Designing a nanobody against the toxin RelE

The binding site on the addiction module toxin RelE posed a problem of mixed chemistry. Its helices and adjoining strands carried hydrophobic side chains among many lysines and glutamates, so a binder had to cover nonpolar surface while leaving charged groups solvated or paired. All structures here were modelled, and every shift in binding came from computation, not experiment.

Target sequence: MYEAVFSNEFKKQLKKLKKKDKSMYERLEKKIKNILIEPSHFKHLRNVLKDEQRTQLGPFVLRFKVSENRIYFITFRHHDFAY

Starting nanobody: QVQLVESGGGVVQAGGSLRLSCAASGSFADVFASAWYRQAPGNVRRLVAAIFSLTGSTNYEDSVRGRFTISRDNAENTVSLQMNSLKPEDTAIYYCNVNNLDGGPIDDPGSWGQGTQVTVSS

A model of the two together, with the target as the first chain:
Amino acid sequence: MYEAVFSNEFKKQLKKLKKKDKSMYERLEKKIKNILIEPSHFKHLRNVLKDEQRTQLGPFVLRFKVSENRIYFITFRHHDFAY
Amino acid sequence: QVQLVESGGGVVQAGGSLRLSCAASGSFADVFASAWYRQAPGNVRRLVAAIFSLTGSTNYEDSVRGRFTISRDNAENTVSLQMNSLKPEDTAIYYCNVNNLDGGPIDDPGSWGQGTQVTVSS
Repeated sequence: MYEAVFSNEFKKQLKKLKKKDKSMYERLEKKIKNILIEPSHFKHLRNVLKDEQRTQLGPFVLRFKVSENRIYFITFRHHDFAY
Repeated sequence: QVQLVESGGGVVQAGGSLRLSCAASGSFADVFASAWYRQAPGNVRRLVAAIFSLTGSTNYEDSVRGRFTISRDNAENTVSLQMNSLKPEDTAIYYCNVNNLDGGPIDDPGSWGQGTQVTVSS
């Protein structure tokens, strides 16, 4: 079970989501819980310099990175604006 | 900002119980999750139990599931860990921490408090 670290951008996105869409916020909380238990269950992009993973939650994409005993939650953005 | 103080540690015989408490000074309004961690001598700090603020759902390390219970008291602004059926392998320094939506590096390893020692004798 991993320790969670939130980026500043992710914190802002969570605060906005909590105000605007409590249902999606609840779904995201459950997704984060599952990621912290077993991050290897989720798809990842292999990169020589970075090892990021992503998963979808409705129209949104959650990006995160596993490093040692921690999971860094980077962004939660609509698919059209996630890249 | 949230400041956290751990208490309730001590020396107890195997099979005994302890209740740890984490008192917060400051606002819990933007806390996403609260958690207890432990660090045994010569090991890394590991997550023991977490409680998520919106749903109240919980996660536990496999070795403590069914024996430990994390809870949050919004009226007292505290997070507690009830530890039952204690074993010698539960001996560690126990820390609480939060995942805060407002703020700086409280999730940073450098932000941890002193913790509370739990010693379980056989």

Residues were numbered sequentially along each chain, not by an antibody scheme. All substitutions were in the nanobody, and each variant was compared with its parent, the best design up to that point.

1. A29D with L54F was predicted to stabilize the complex. In CDR2, Phe54 kept leucine's contacts with target Tyr25, Glu26 and Glu29 and also reached Lys22. In CDR1, Asp29 retained a backbone hydrogen bond to target Lys18. The ring's broader surface and an acid near a lysine could both have helped. This variant became the parent.

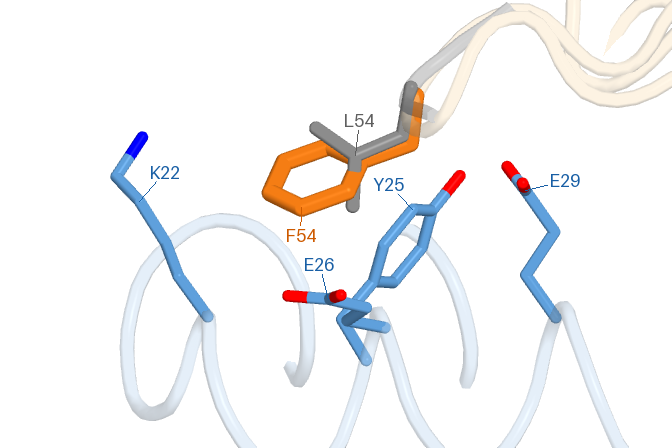
L54F beside target Lys22, Tyr25, Glu26 and Glu29, with the old side chain gray, the new one orange and target residues blue. Dashes in these pictures mark polar contacts in a single prediction; only those that persist from model to model count as bonds in the text.

2. F54N and N99M together destabilized the modelled complex. Asn54 hydrogen-bonded to target Glu26 but lost Lys22, while Met99 in CDR3 traded a hydrogen bond to the target's Ala4 backbone for packing. The new contacts may not have repaid the loss of the ring.

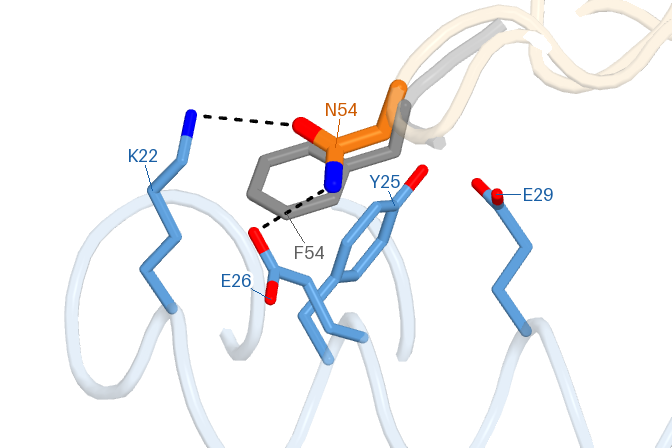
F54N with target Lys22, Tyr25, Glu26 and Glu29.

3. Combining T55V, N59D and L101I was predicted to be strongly destabilizing. In the parent, Thr55 hydrogen-bonded to target Glu29, Asn59 lay against target Met1, Lys33 and Ile37, and Leu101 covered target Phe6, Lys11, Leu14 and Lys15. Valine removed a hydroxyl and aspartate added a charge, but without a reliable pose the cause remained unclear.

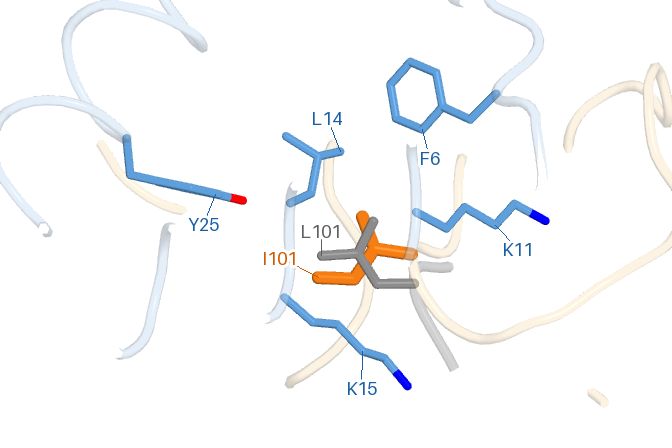
L101I among target Phe6, Lys11, Leu14 and Lys15.

4. For F52H with G104R, the prediction was a large destabilization. Histidine made the CDR2 contact with target Glu29, Lys33 and Leu36 more polar, and arginine put a positive charge where glycine had bonded to target Lys11. Either could have hurt, though the variant could not be placed with confidence.

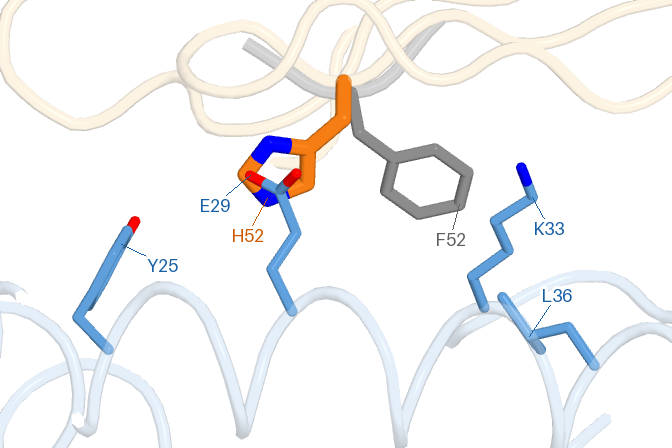
F52H overlaid on the parent's pose, near target Glu29, Lys33 and Leu36.

5. F52R plus N59Q greatly destabilized the computed complex. Again no dependable binding mode emerged. Both original residues had rested against target Lys33, where an arginine might have been repelled and the longer glutamine might have fitted poorly.

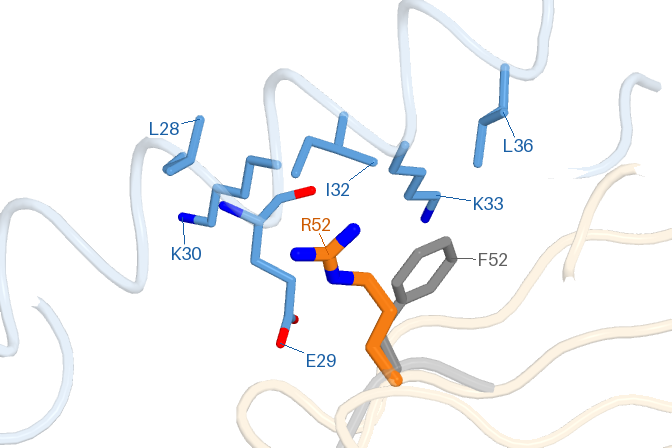
F52R overlaid on the parent's pose, near target Glu29, Ile32, Lys33 and Leu36.

6. D30K and G104L were predicted to destabilize the complex severely. Lys30 lost aspartate's marginal contact with target Lys15, and framework Tyr37 left target Glu3, yet Leu104 kept the backbone bond to target Lys11. These small changes did not explain so large a penalty. Charge repulsion or the loss of glycine's flexibility may have contributed.

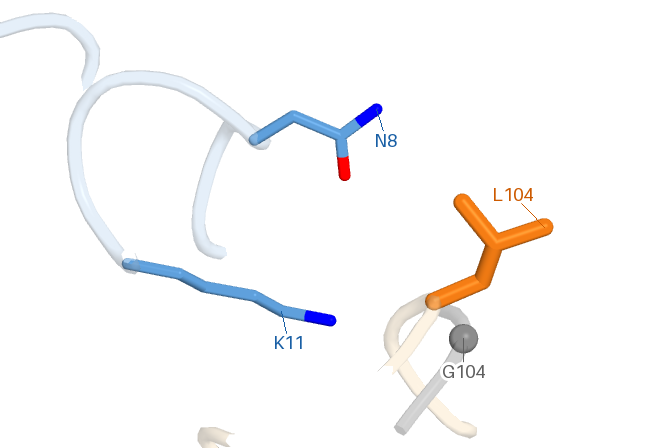
G104L beside target Asn8 and Lys11.

7. With F54L and G104Y, predicted stability fell sharply. Returning to Leu54 gave up target Lys22, and Tyr104 only grazed target Lys11, without glycine's hydrogen bond. Every replacement of Gly104 had accompanied a large loss, suggesting little tolerance for bulk there, although none was tested alone.

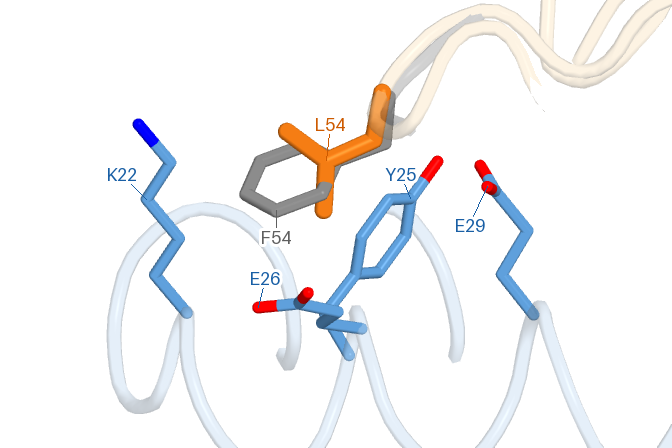
F54L with target Lys22, Tyr25, Glu26 and Glu29.

8. S57H, L101G and D102N strongly destabilized the predicted complex. His57 reached target Lys30, but Gly101 exchanged leucine's packing for a backbone bond to target Phe6, and Asn102 replaced a salt bridge to target Lys15 with a hydrogen bond to Lys11. The nanobody shifted, and its Phe32 left target Leu14 and Tyr25, so lost hydrophobic burial was a plausible cause.

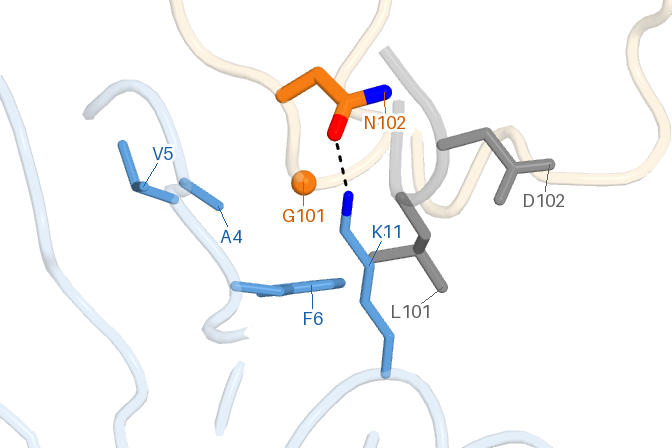
L101G and D102N near target Ala4, Val5, Phe6 and Lys11, with the parent overlaid on the new pose.

9. The pair N99V and N100D was predicted to stabilize the complex. Val99 gave up the bond to target Ala4 but stayed against Phe6, a suitable neighbour for a nonpolar side chain. Asp100 gained a backbone hydrogen bond to target Lys11 and brought a complementary charge nearby. Binder Phe52 also reached target Met1. Both substitutions were carried forward.

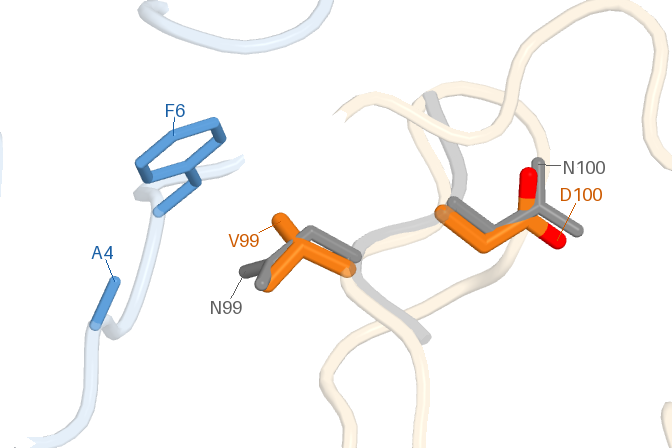
N99V and N100D with target Ala4 and Phe6.

10. S53Y with F54R brought a large predicted destabilization. Position 53 still only brushed target Glu29, while Arg54 lost target Lys22, perhaps through charge repulsion. Binder Ser57 also lost its hydrogen bond to target Lys33, and binder Phe52 left target Met1.

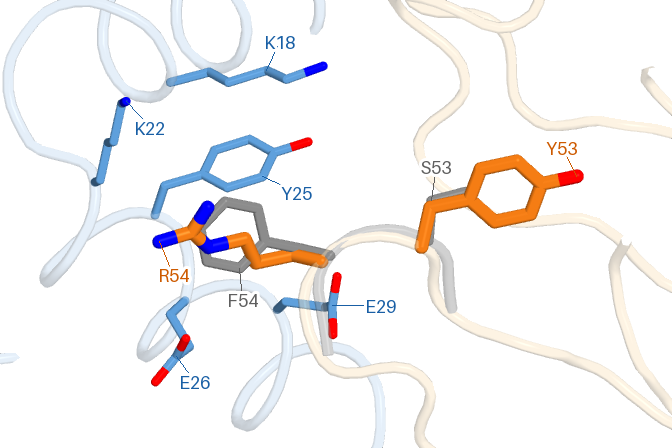
F54R and S53Y near target Lys22, Tyr25, Glu26 and Glu29.

11. S53T and D108E left predicted stability about the same. Thr53 skimmed target Glu29 as serine had, and neither acid at 108 made a lasting contact, consistent with conservative changes at the margins. The parent was retained.

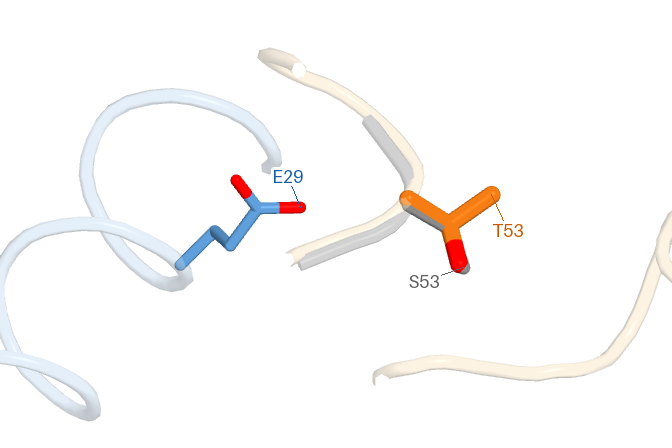
S53T beside target Glu29.

12. Together, A33L, I106E and D108E stabilized the modelled complex. None of these positions had engaged RelE steadily before. Now Leu33 lay against target Met1, and Glu106 formed a salt bridge with target Lys11 and a hydrogen bond to the Phe6 backbone. Glu108 still had no steady partner, making the other two the likelier contributors. All three entered the parent.

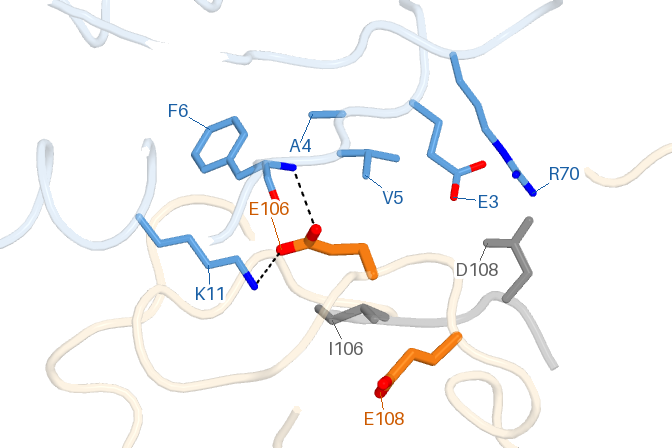
I106E and D108E with target Glu3, Val5, Phe6, Lys11 and Arg70.

13. L33V, L101P and P105T were predicted to be destabilizing. The shorter Val33 no longer reached target Met1, Pro101 kept only traces of leucine's packing, and Thr105 remained peripheral. Binder Asp100 and Glu106 both lost their bonds to target Lys11, suggesting that moving the proline had reshaped CDR3.

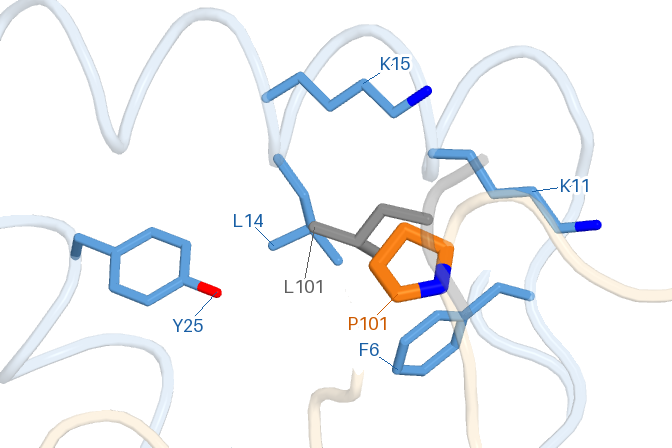
L101P among target Phe6, Lys11, Leu14 and Lys15.

14. F54Y plus D102N made little difference to computed stability. Tyr54 kept a ring against target Tyr25 and Glu26, though it lost Lys22. Asn102 held target Lys15 through a hydrogen bond instead of a salt bridge, and a new bridge from binder Asp30 to target Lys18 may have compensated. Neither substitution was kept.

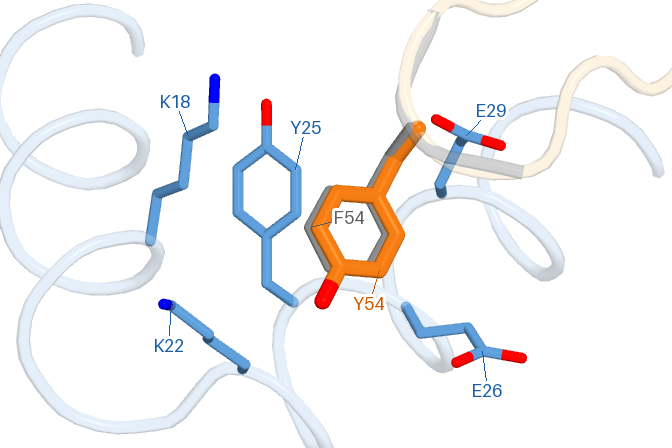
F54Y with target Lys22, Tyr25, Glu26 and Glu29.

15. F54D and T55N destabilized the predicted complex. Asp54 lost the packing with target Lys22 and Glu26 and placed a negative charge near Glu29, while Asn55 lost threonine's hydrogen bonds to that same glutamate. Giving a carboxylate an acidic neighbour while removing its partner was probably costly.

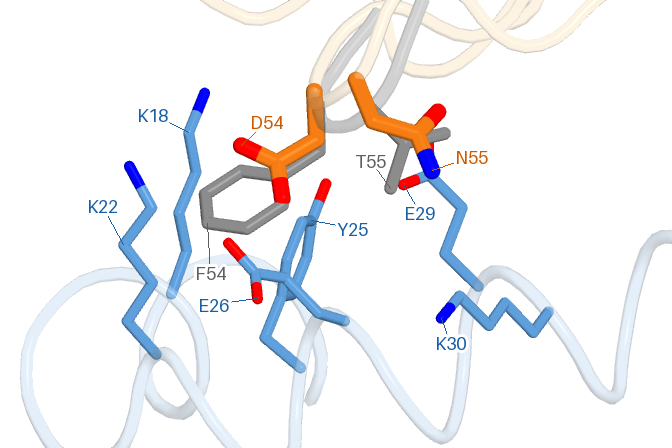
F54D and T55N near target Tyr25, Glu26, Glu29 and Lys30.

16. L101F, D102I and P105A were predicted to be roughly neutral. Phe101 left target Phe6 but reached Lys18 and Tyr25, Ile102 gave up the bridge to target Lys15, and Ala105 stayed marginal. CDR3 also lost backbone bonds to target Lys11. New salt bridges, from binder Asp30 to target Lys15 and binder Asp100 to target Lys11, may have offset these losses. The parent stayed.

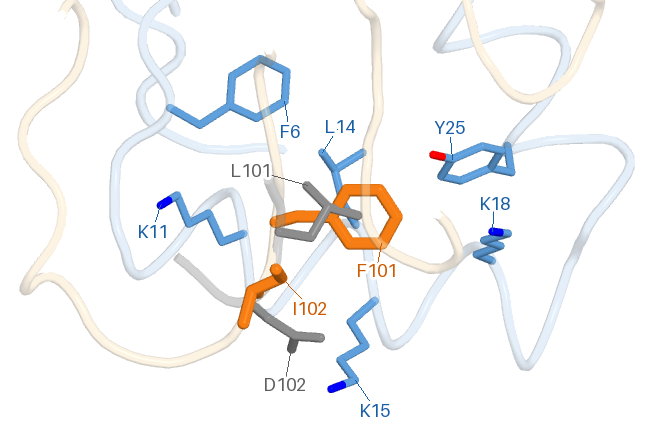
L101F and D102I among target Phe6, Lys11, Leu14, Lys15, Lys18 and Tyr25.

17. F32D, G103A and P105V were predicted to destabilize the complex greatly. Phe32 in CDR1 had nestled among target Phe6, Leu14, Tyr25, Glu29 and Ile32. Aspartate kept Phe6 and hydrogen-bonded to Tyr25, but set a charge beside Glu29 in largely nonpolar surroundings, a likely penalty. Ala103 also lost the backbone bond to target Lys11, while Val105 remained peripheral.

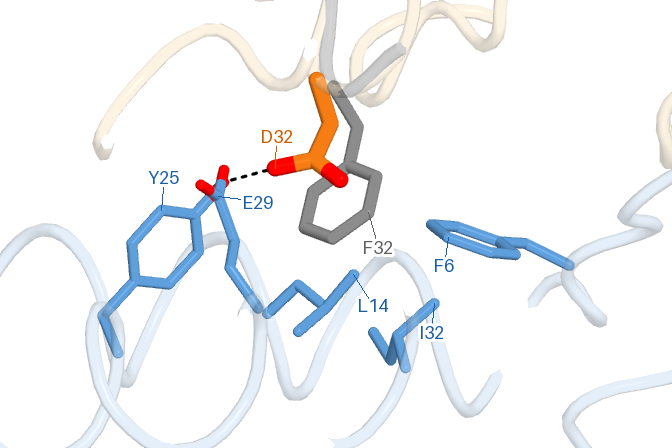
F32D among target Phe6, Leu14, Tyr25, Glu29 and Ile32.

18. L101R with G103M made the modelled complex much less stable. Arg101 lost target Phe6, Lys11 and Lys15 and sat close to the like-charged Lys18. Met103 lost glycine's bond to target Lys11, and hydrogen bonds from binder Asp29, Asp100 and Glu106 disappeared too. Repulsion and loop distortion were both plausible.

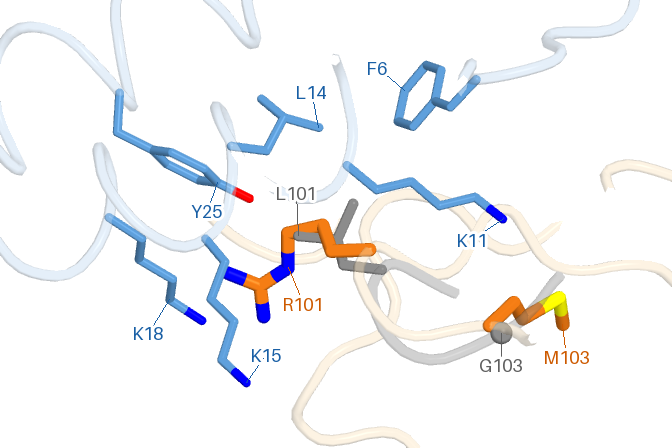
L101R and G103M near target Phe6, Lys11, Leu14 and Lys18.

19. For F32L and L101Y, strong destabilization was predicted. Leu32 no longer reached target Tyr25 or Ile32, while Tyr101 moved from target Phe6 and Lys11 toward Lys18 and Tyr25, hydrogen-bonding to the latter. Since a ring at 101 had been tolerated in variant 16, suspicion fell on the smaller residue at 32 or on tyrosine's hydroxyl.

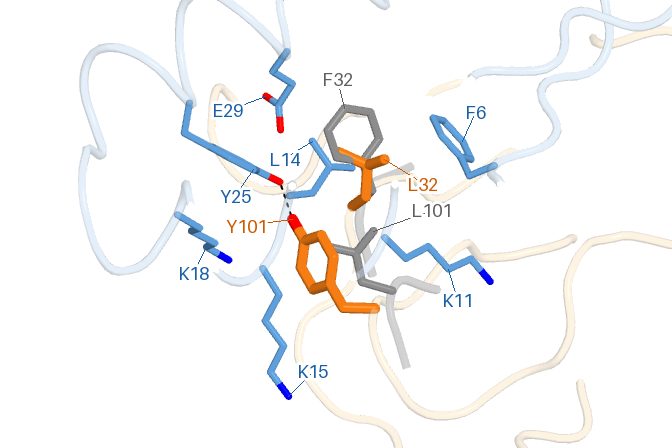
L101Y and F32L among target Phe6, Leu14, Lys18, Tyr25 and Glu29.

The best design was variant 12, which carried A29D, A33L, L54F, N99V, N100D, I106E and D108E. Its interface was modelled with confidence, and its complex was predicted to be far more stable than the starting one.

Final nanobody: QVQLVESGGGVVQAGGSLRLSCAASGSFDDVFLSAWYRQAPGNVRRLVAAIFSFTGSTNYEDSVRGRFTISRDNAENTVSLQMNSLKPEDTAIYYCNVVDLDGGPEDEPGSWGQGTQVTVSS

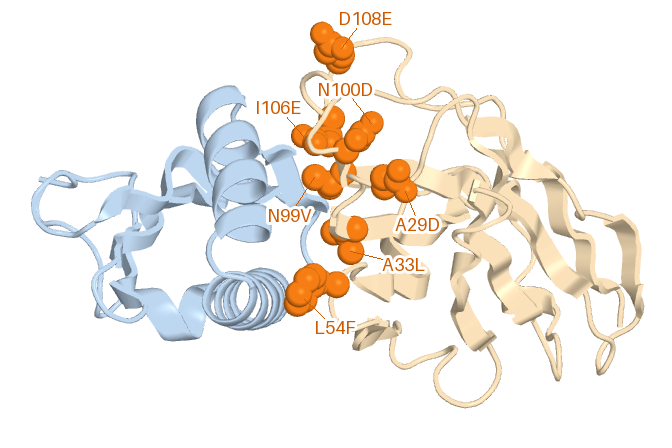
The whole final complex, with RelE pale blue, the nanobody pale orange and side chains changed from the start as orange spheres.

Because substitutions always came in groups, the preferences at individual positions were inferences. The predictions favored a hydrophobic core on the binder: Phe32 among target Phe6, Leu14, Tyr25 and Ile32, Phe52 against target Lys33 and Leu36, an aromatic ring at 54 over target Tyr25, and leucine or possibly phenylalanine at 101 against target Leu14. Nonpolar Leu33 and Val99 added cover over target Met1 and Phe6.

Around that core, they favored polar partners for the target's charges: Thr55 for target Glu29, and an acidic CDR3, with Asp100, Asp102 and Glu106, facing target Lys11 and Lys15. Of these, Asp102 appeared replaceable when other salt bridges formed. The predictions argued against charged or smaller residues in the core, acids beside target Glu29, positive charges near the target's lysines, and replacing the binder's glycines at 103 and 104.